# Substitutions in a minibinder against methylated-DNA--protein-cysteine methyltransferase

The target was methylated-DNA--protein-cysteine methyltransferase from Rhodospirillales.

Target sequence: MNAPLARLTLNSPVGPLTLTAQDGAICAVRFAQSGPDNSDNPVLQEAAKQIFSYFARELKQFDLPLNLRGSDHNLAVWQEMLTIPYGETLTYGDIAQRIGSNPRAVGTACGANPIPLIVPCHRVIGKDGTLVGFSGGDGKKTKARLLDHEAPTLPLLAGL

Starting binder sequence: SNLTNDEVIQILGEEADALRKEVKAIEKEDNGSQEIIKKYEEAKVKLISAIARAADFQANAKLDDDQEMAVRTILRVLEAQLYKVNKRLAELYQ

Predicted complex (target, then binder):
């Protein structure tokens, strides 16, 4: 028997975010306004706090319980994503090599990520700079904005 | 030569990926020695040059939305590496 789903929509610099939790763990993030809110849910309250801190550039690694469900391959890809530090990237080929897969299958798994932002699919790119969108294709723009958010400041770049 | 935008983007991306891996290799060997400082300085020169080429292409080419996003992503990769290199060099020069 599944516990009821709880939802919370947040405002963010990348637009509205809707978080979904079940059984005390985050199971989905959508970049859209969706569904009724349950502001009393403790894991959603903690997730909101961390997401606000992330966009304030005060938090660089999420520490939240996650309920990821998918094929063994998708789970392996998503676990590799979780190892990519803030402000860094891997290619689809890098992940494919690590888990014994291929770049196209990794790209498909990246697009199937149910918990974007927290499971950082925006940190996985093509060698040619291509991005695989999540949820309806417009996720490419959201990934680009998250990468822009994580970019270092111009003064350190200019300190050549 | 008469390269398409996508061909230029592919070249820029391959260079960015190679430089990212070069910096990672230096980090794995990093013992704070003068030899490591020299390797970081050499990578820095390459990164600055690659950023300049990607930025010049972004400014001068007629890019569609997907191509623009790809070039911005390539620049992000290069800039992240330059930030890491500059930060580590600052630590080593103290």
């Amino acid at each position: 028997m599944n516990a009821p789903l709880a939802r919370l929509t947040l405002n963010s610099p990348v637009g509205p975010l809707t978080l979904t939790a079940q059984d005390g763990a985050i199971c989905a993030v959508r970049f859209a306004q969706s569904g009724p809110d349950n502001s009393d849910n403790p894991v959603l309250q903690e997730a909101a706090k961390q997401i606000f801190s992330y966009f304030a550039r005060e938090l660089k690694q999420f520490d939240l319980p996650l309920n990821l469900r998918g094929s063994d391959h998708n789970l392996a890809v998503w676990q590799e994503m979780l190892t990519i530090p803030y402000g860094e990237t891997l290619t689809y080929g890098d992940i494919a090599q690590r888990i014994g897969s291929n770049p196209r299958a990794v790209g498909t798994a990246c697009g199937a990520n149910p918990i974007p932002l927290i499971v950082p699919c925006h940190r996985v790119i093509g060698k040619d700079g291509t991005l695989v969108g999540f949820s309806g294709g417009d996720g490419k723009k959201t990934k680009a904005r998250l990468l822009d958010h994580e970019a270092p400041t111009l003064p350190l770049l200019a300190g050549l | 030569s008469n390269l398409t935008n996508d061909e230029v983007i592919q070249i820029l991306g391959e260079e960015a990926d190679a430089l990212r891996k070069e910096v990672k290799a230096i980090e794995k060997e990093d013992n704070g020695s003068q030899e490591i400082i020299k390797k970081y300085e050499e990578a820095k020169v390459k990164l600055i040059s690659a950023i300049a080429r990607a930025a010049d292409f972004q400014a001068n080419a007629k890019l569609d939305d997907d191509q623009e996003m790809a070039v911005r992503t390539i620049l992000r990769v290069l800039e992240a590496q330059l930030y890491k290199v500059n930060k580590r060099l600052a630590e080593l020069y103290q």

Nothing here was measured; every structure and outcome is a computed prediction.

## E to G at position 79

Introducing E to G at position 79 gave tighter predicted binding. On binder helix 3, E79 had only grazed target P152 and L157, and G79 similarly brushed L154 and L157. Removing a charge from these nonpolar surroundings may have helped. Elsewhere, binder D66 gained a salt bridge with target K140, while binder D17 lost its bridge to K127 and binder R76 stopped packing against D148. This became the working design.

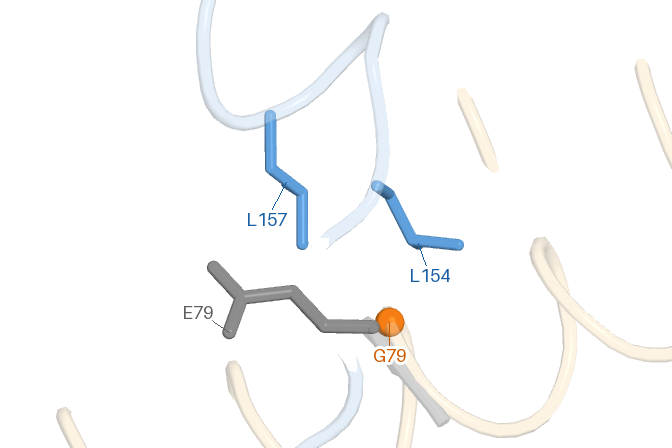
E to G at position 79, with the old residue in gray, the new in orange, and target L154 and L157 in blue. Here and below, any dashes link polar atoms that lie close in one sampled model; the text goes by what most predictions agree on, which may be fewer bonds.

## M to W at position 69

Once M to W at position 69 was introduced, the modelled interaction weakened sharply. M69, on helix 3, had rested against target L131, K140 and K141, whereas W69 lay against A144 instead. The rigid indole was probably too bulky for the original site. M69 was retained.

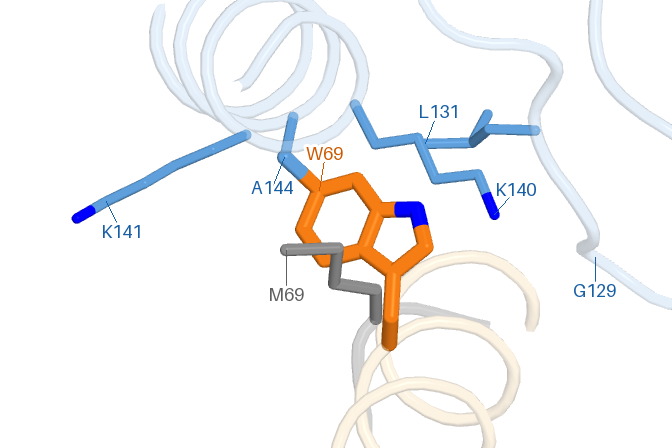
M to W at position 69, with target L131, K140, K141 and A144.

## G to E at position 13

Our model estimated that G to E at position 13 greatly diminished binding. G13, on helix 1, had lightly touched target K127 and D128, and the variant could not be placed reliably on the target. Crowding against that loop was a plausible cause, perhaps compounded by repulsion from D128. The substitution was dropped.

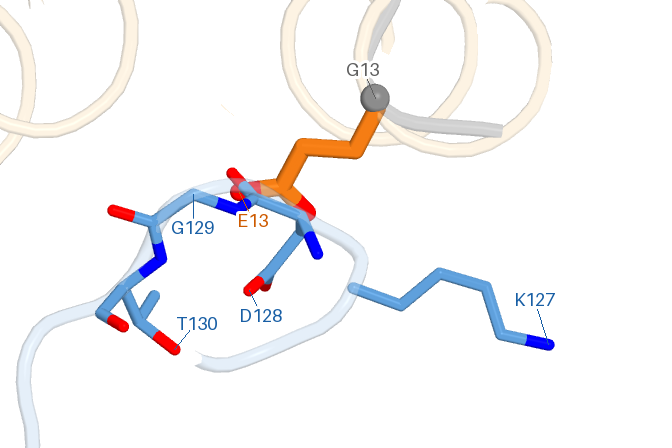
G to E at position 13, laid onto the earlier design's pose, with target K127 through T130.

## G to Y at position 13

With G to Y at position 13, predicted binding was far looser. Again, no dependable bound arrangement emerged. Since tyrosine is uncharged, a shortage of room beside target K127 and D128 seemed a better explanation than charge alone. The working design kept G13.

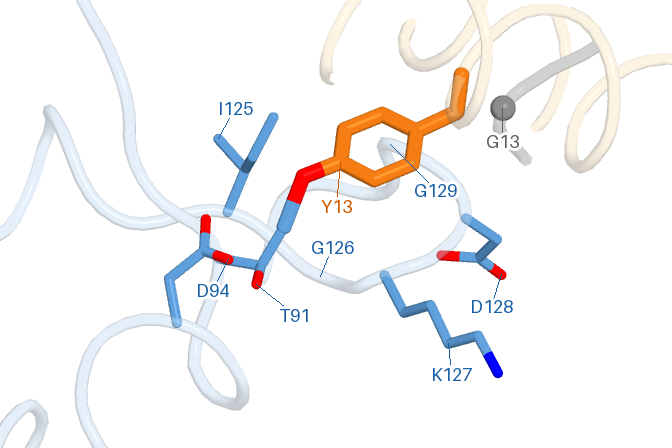
G to Y at position 13, with target T91, D94 and I125 through G129.

## M to D at position 69

Once M to D at position 69 was made, the computed interaction weakened greatly. Methionine's packing against target L131, K140 and K141 gave way to an uncertain placement of the binder. Despite the nearby lysines, a short carboxylate may have been costly to bury beside L131. This design was set aside.

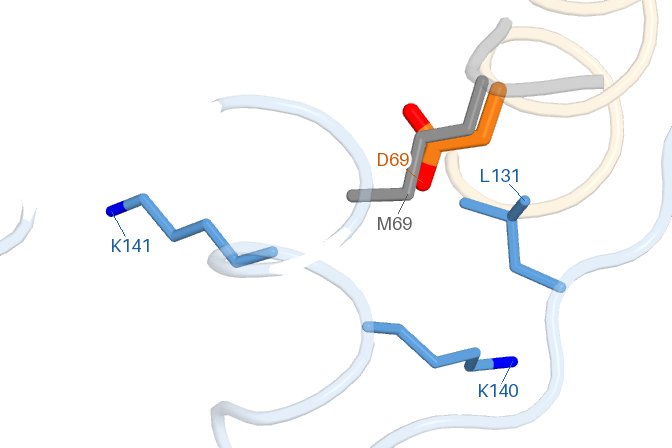
M to D at position 69, with target L131, K140 and K141.

## R to N at position 20

Our model estimated that R to N at position 20 diminished binding. R20, on helix 1, had formed a salt bridge with target D94, while the shorter, neutral N20 merely brushed T89. Binder K24 gained a hydrogen bond to the target's T89 backbone and no longer sat near R98, and binder I51 met target L160. These changes apparently did not repay the lost bridge, and R20 stayed.

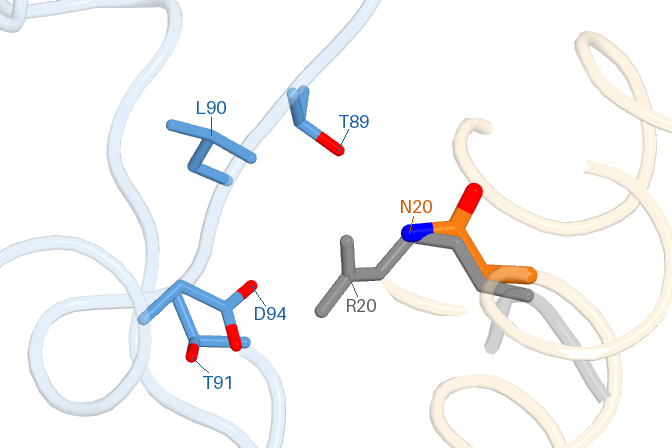
R to N at position 20, with target T89, L90, T91 and D94.

## K to W at position 24

Introducing K to W at position 24 gave tighter predicted binding. K24, on helix 1, had held a positive charge near target R98, whereas W24 packed against target L90. Binder Q81 also gained a hydrogen bond to target E88, and binder K84 settled against the same residue. Trading repulsion for hydrophobic contact likely helped, and W24 joined G79 in the working design.

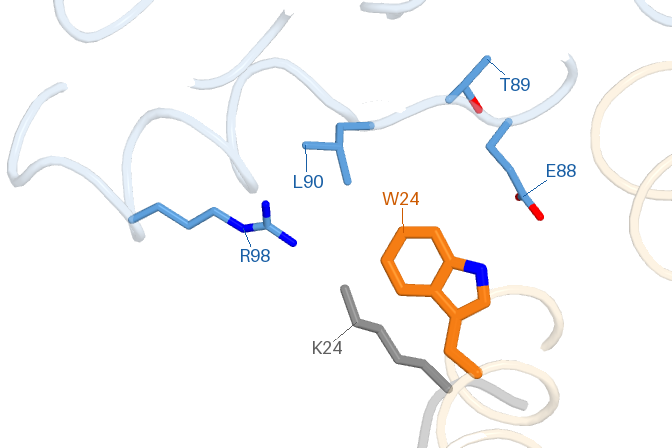
K to W at position 24, with target E88, T89, L90 and R98.

## D to I at position 17

Once D to I at position 17 was introduced, the modelled interaction weakened severely. D17, on helix 1, had leaned on target K127, although close to the like charge of D94. I17 met target T91 instead, and binder M69, A70 and I74 lost their packing with target L131, G129 and D128, respectively. The branched, nonpolar side chain may have disturbed the seating of helix 3 as well. D17 was kept.

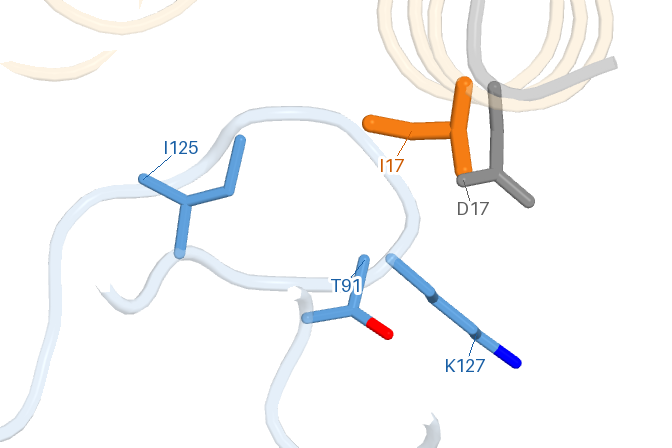
D to I at position 17, with target T91, I125 and K127.

## A to R at position 70

Our model estimated that A to R at position 70 boosted binding. A70, on helix 3, had packed only against target G129. R70 kept that contact, reached T130, and engaged D128 through both a salt bridge and a hydrogen bond to its backbone. A long, positive side chain appeared well matched to this acidic spot on the loop. The substitution was carried forward.

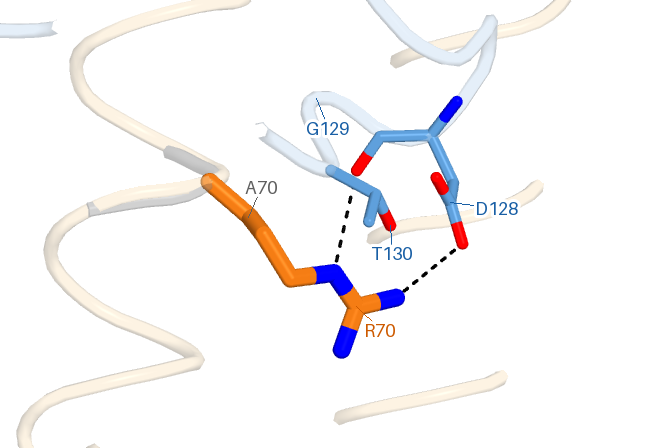
A to R at position 70, with target D128, G129 and T130.

## E to D at position 14

With E to D at position 14, predicted binding held about steady. E14, on helix 1, had only skimmed target K127, and D14 formed a salt bridge with it. The new contact did not explain the flat result, though charge pairs exposed to water often contribute little. The working design kept E14.

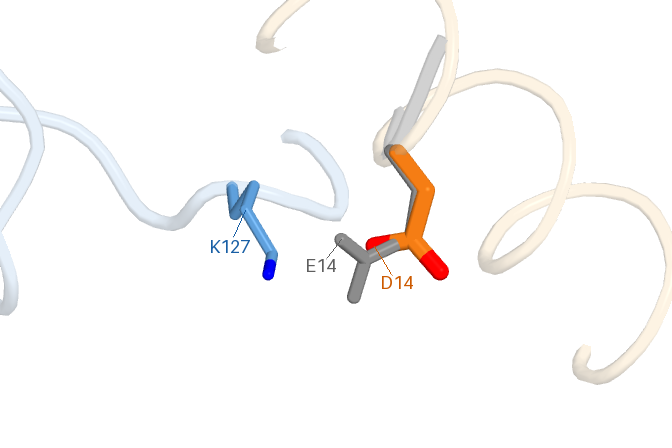
E to D at position 14, with target K127.

## M to Q at position 69

Once M to Q at position 69 was introduced, the computed interaction persisted essentially unaltered. Q69 still lay against target L131 but lacked methionine's packing with K140 and K141. A neutral, flexible side chain of similar size seemed sufficient. The substitution was not adopted.

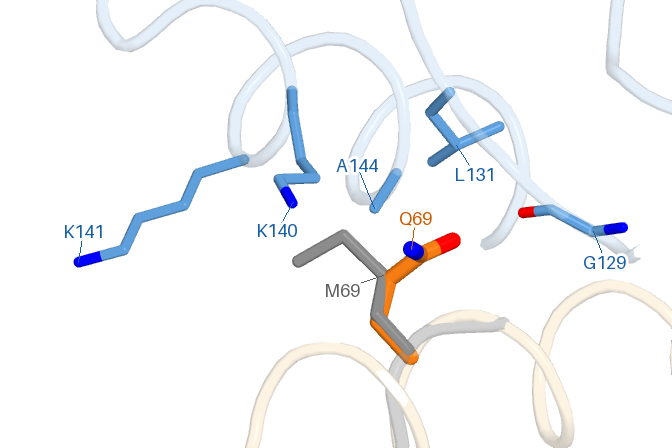
M to Q at position 69, with target L131, K140, K141 and A144.

## Y to F at position 83

Our model estimated that Y to F at position 83 did not appreciably change binding. On helix 3, the ring exchanged target P152 for L156, while binder I51 picked up target L157. This looked like an even trade of nonpolar contacts, with little role for the hydroxyl. Y83 remained.

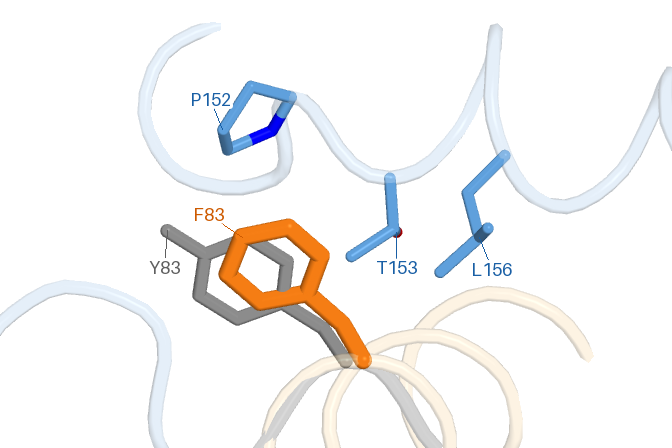
Y to F at position 83, with target P152, T153 and L156.

## R to W at position 76

Introducing R to W at position 76 gave looser predicted binding. R76, on helix 3, had lain along target A144 and L147 and formed a salt bridge with D148. W76 contacted target T89, L147, A151 and L156, with hydrogen bonding to the backbone at L147 and A151. Binder R20 and R72 also gained backbone hydrogen bonds to target T89 and L156, respectively.

However, the bridge from position 76 disappeared, binder D66 and M69 lost their hold on target K140, and binder Q81 lost its bond to E88. These losses apparently outweighed the added contacts, and R76 was retained.

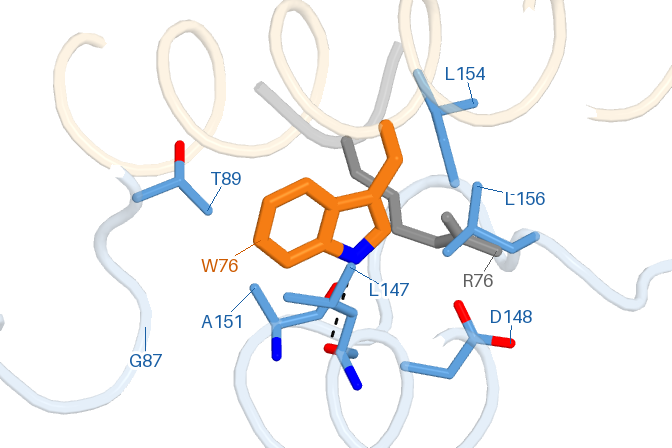
R to W at position 76, with target T89, L147, D148, A151 and L156.

## L to F at position 12

Once L to F at position 12 was made, the modelled interaction stayed much the same. Neither side chain at this helix 1 position made lasting contact with the target, which probably explained the indifference. The working design kept L12.

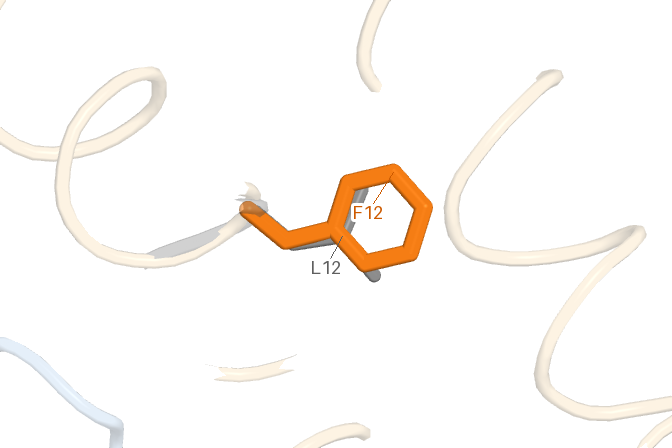
L to F at position 12, with no target residue near enough to draw.

## M to S at position 69

Our model estimated that M to S at position 69 left binding about unchanged. S69 only brushed target G129, L131 and K140, giving up methionine's closer packing. That packing therefore seemed dispensable, suggesting that bulk and negative charge had been the trouble with tryptophan and aspartate. M69 stayed in place.

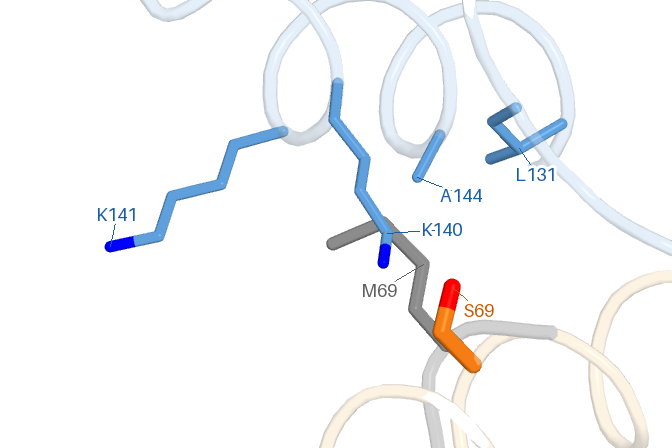
M to S at position 69, with target L131, K140, K141 and A144.

## K to A at position 84

With K to A at position 84, predicted binding was looser. K84, on helix 3, had packed against target E88 and formed a salt bridge with it. A84 made no persistent contact, and binder Q81 also lost its hydrogen bond to E88, so the lysine may have steadied this whole polar cluster. The substitution was dropped.

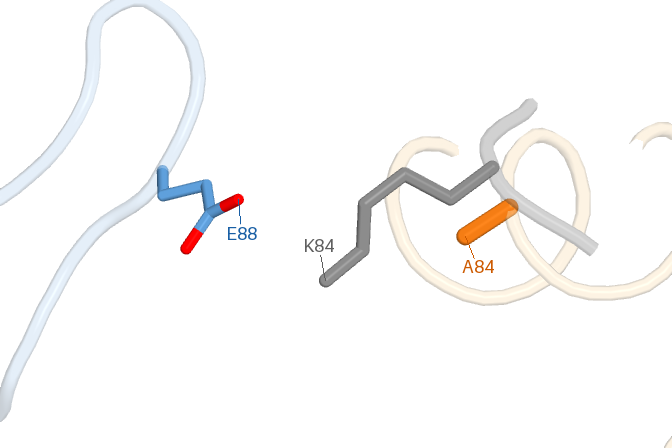
K to A at position 84, with target E88.

## G to L at position 13

Once G to L at position 13 was introduced, the computed interaction weakened greatly. Where glycine had just skimmed the loop, L13 pressed against target D128 and G129. Binder D17 left both target K127 and the like-charged D94, and binder R70 lost its salt bridge with D128. As with glutamate and tyrosine, the added side chain probably obstructed a close approach. G13 was retained.

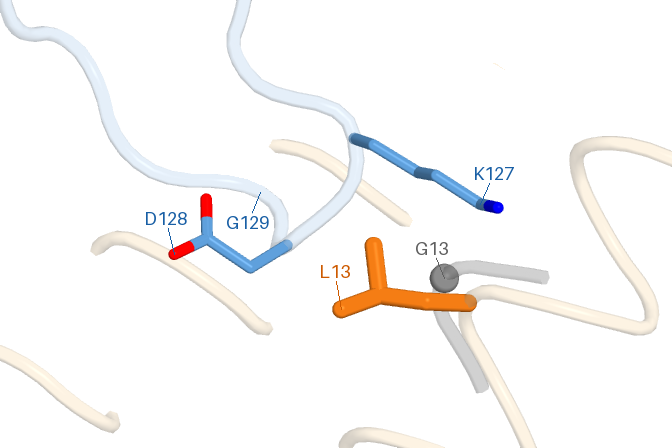
G to L at position 13, with target K127, D128 and G129.

## K to Q at position 84

Our model estimated that K to Q at position 84 diminished binding. Q84 scarcely reached target E88, losing lysine's packing and salt bridge, and the hydrogen bond from binder Q81 vanished again. Together with the alanine result, this suggested that positive charge mattered and polarity alone was insufficient. K84 stayed.

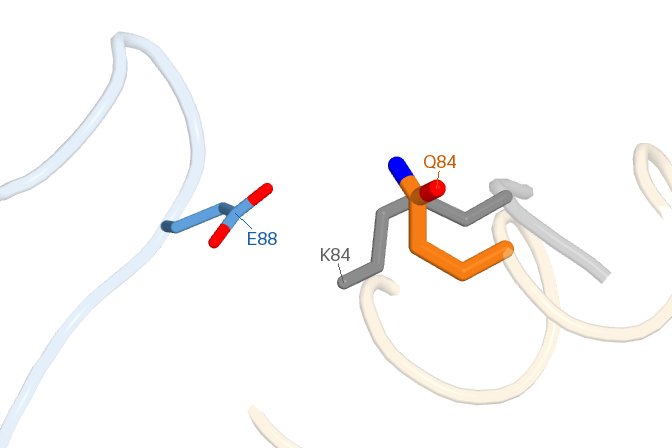
K to Q at position 84, with target E88.

## The final design and what the target favored

The best design combined E to G at position 79, K to W at position 24 and A to R at position 70. It was predicted to bind far better than the start, with a confidently modelled interface.

Final binder sequence: SNLTNDEVIQILGEEADALRKEVWAIEKEDNGSQEIIKKYEEAKVKLISAIARAADFQANAKLDDDQEMRVRTILRVLGAQLYKVNKRLAELYQ

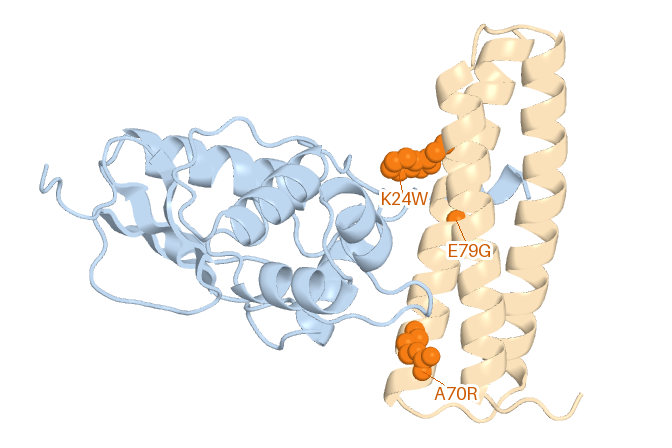
The whole final complex, with the target in pale blue, the binder in pale orange and the substituted positions as orange spheres.

Binder helices 1 and 3 carried the interface, and the predictions favored positive side chains facing the target's acids: binder R20 at D94, R70 at D128, R76 at D148 and K84 at E88. They also favored an aromatic residue at binder position 24, where tryptophan ultimately packed against target L90 and hydrogen-bonded to E88, and glycine over glutamate at position 79. Binder K21, D66, R72, T73, I74 and Q81 made further contacts but were not varied.

Beside the target loop at K127 and D128, the predictions strongly favored keeping binder G13 and D17. Position 69 accepted neutral side chains of small or moderate size, and positions 12, 14 and 83 tolerated conservative substitutions. The predictions argued against bulk at position 13, isoleucine at 17, tryptophan or aspartate at 69, and giving up the salt bridges at 20, 76 or 84, even in exchange for broader packing.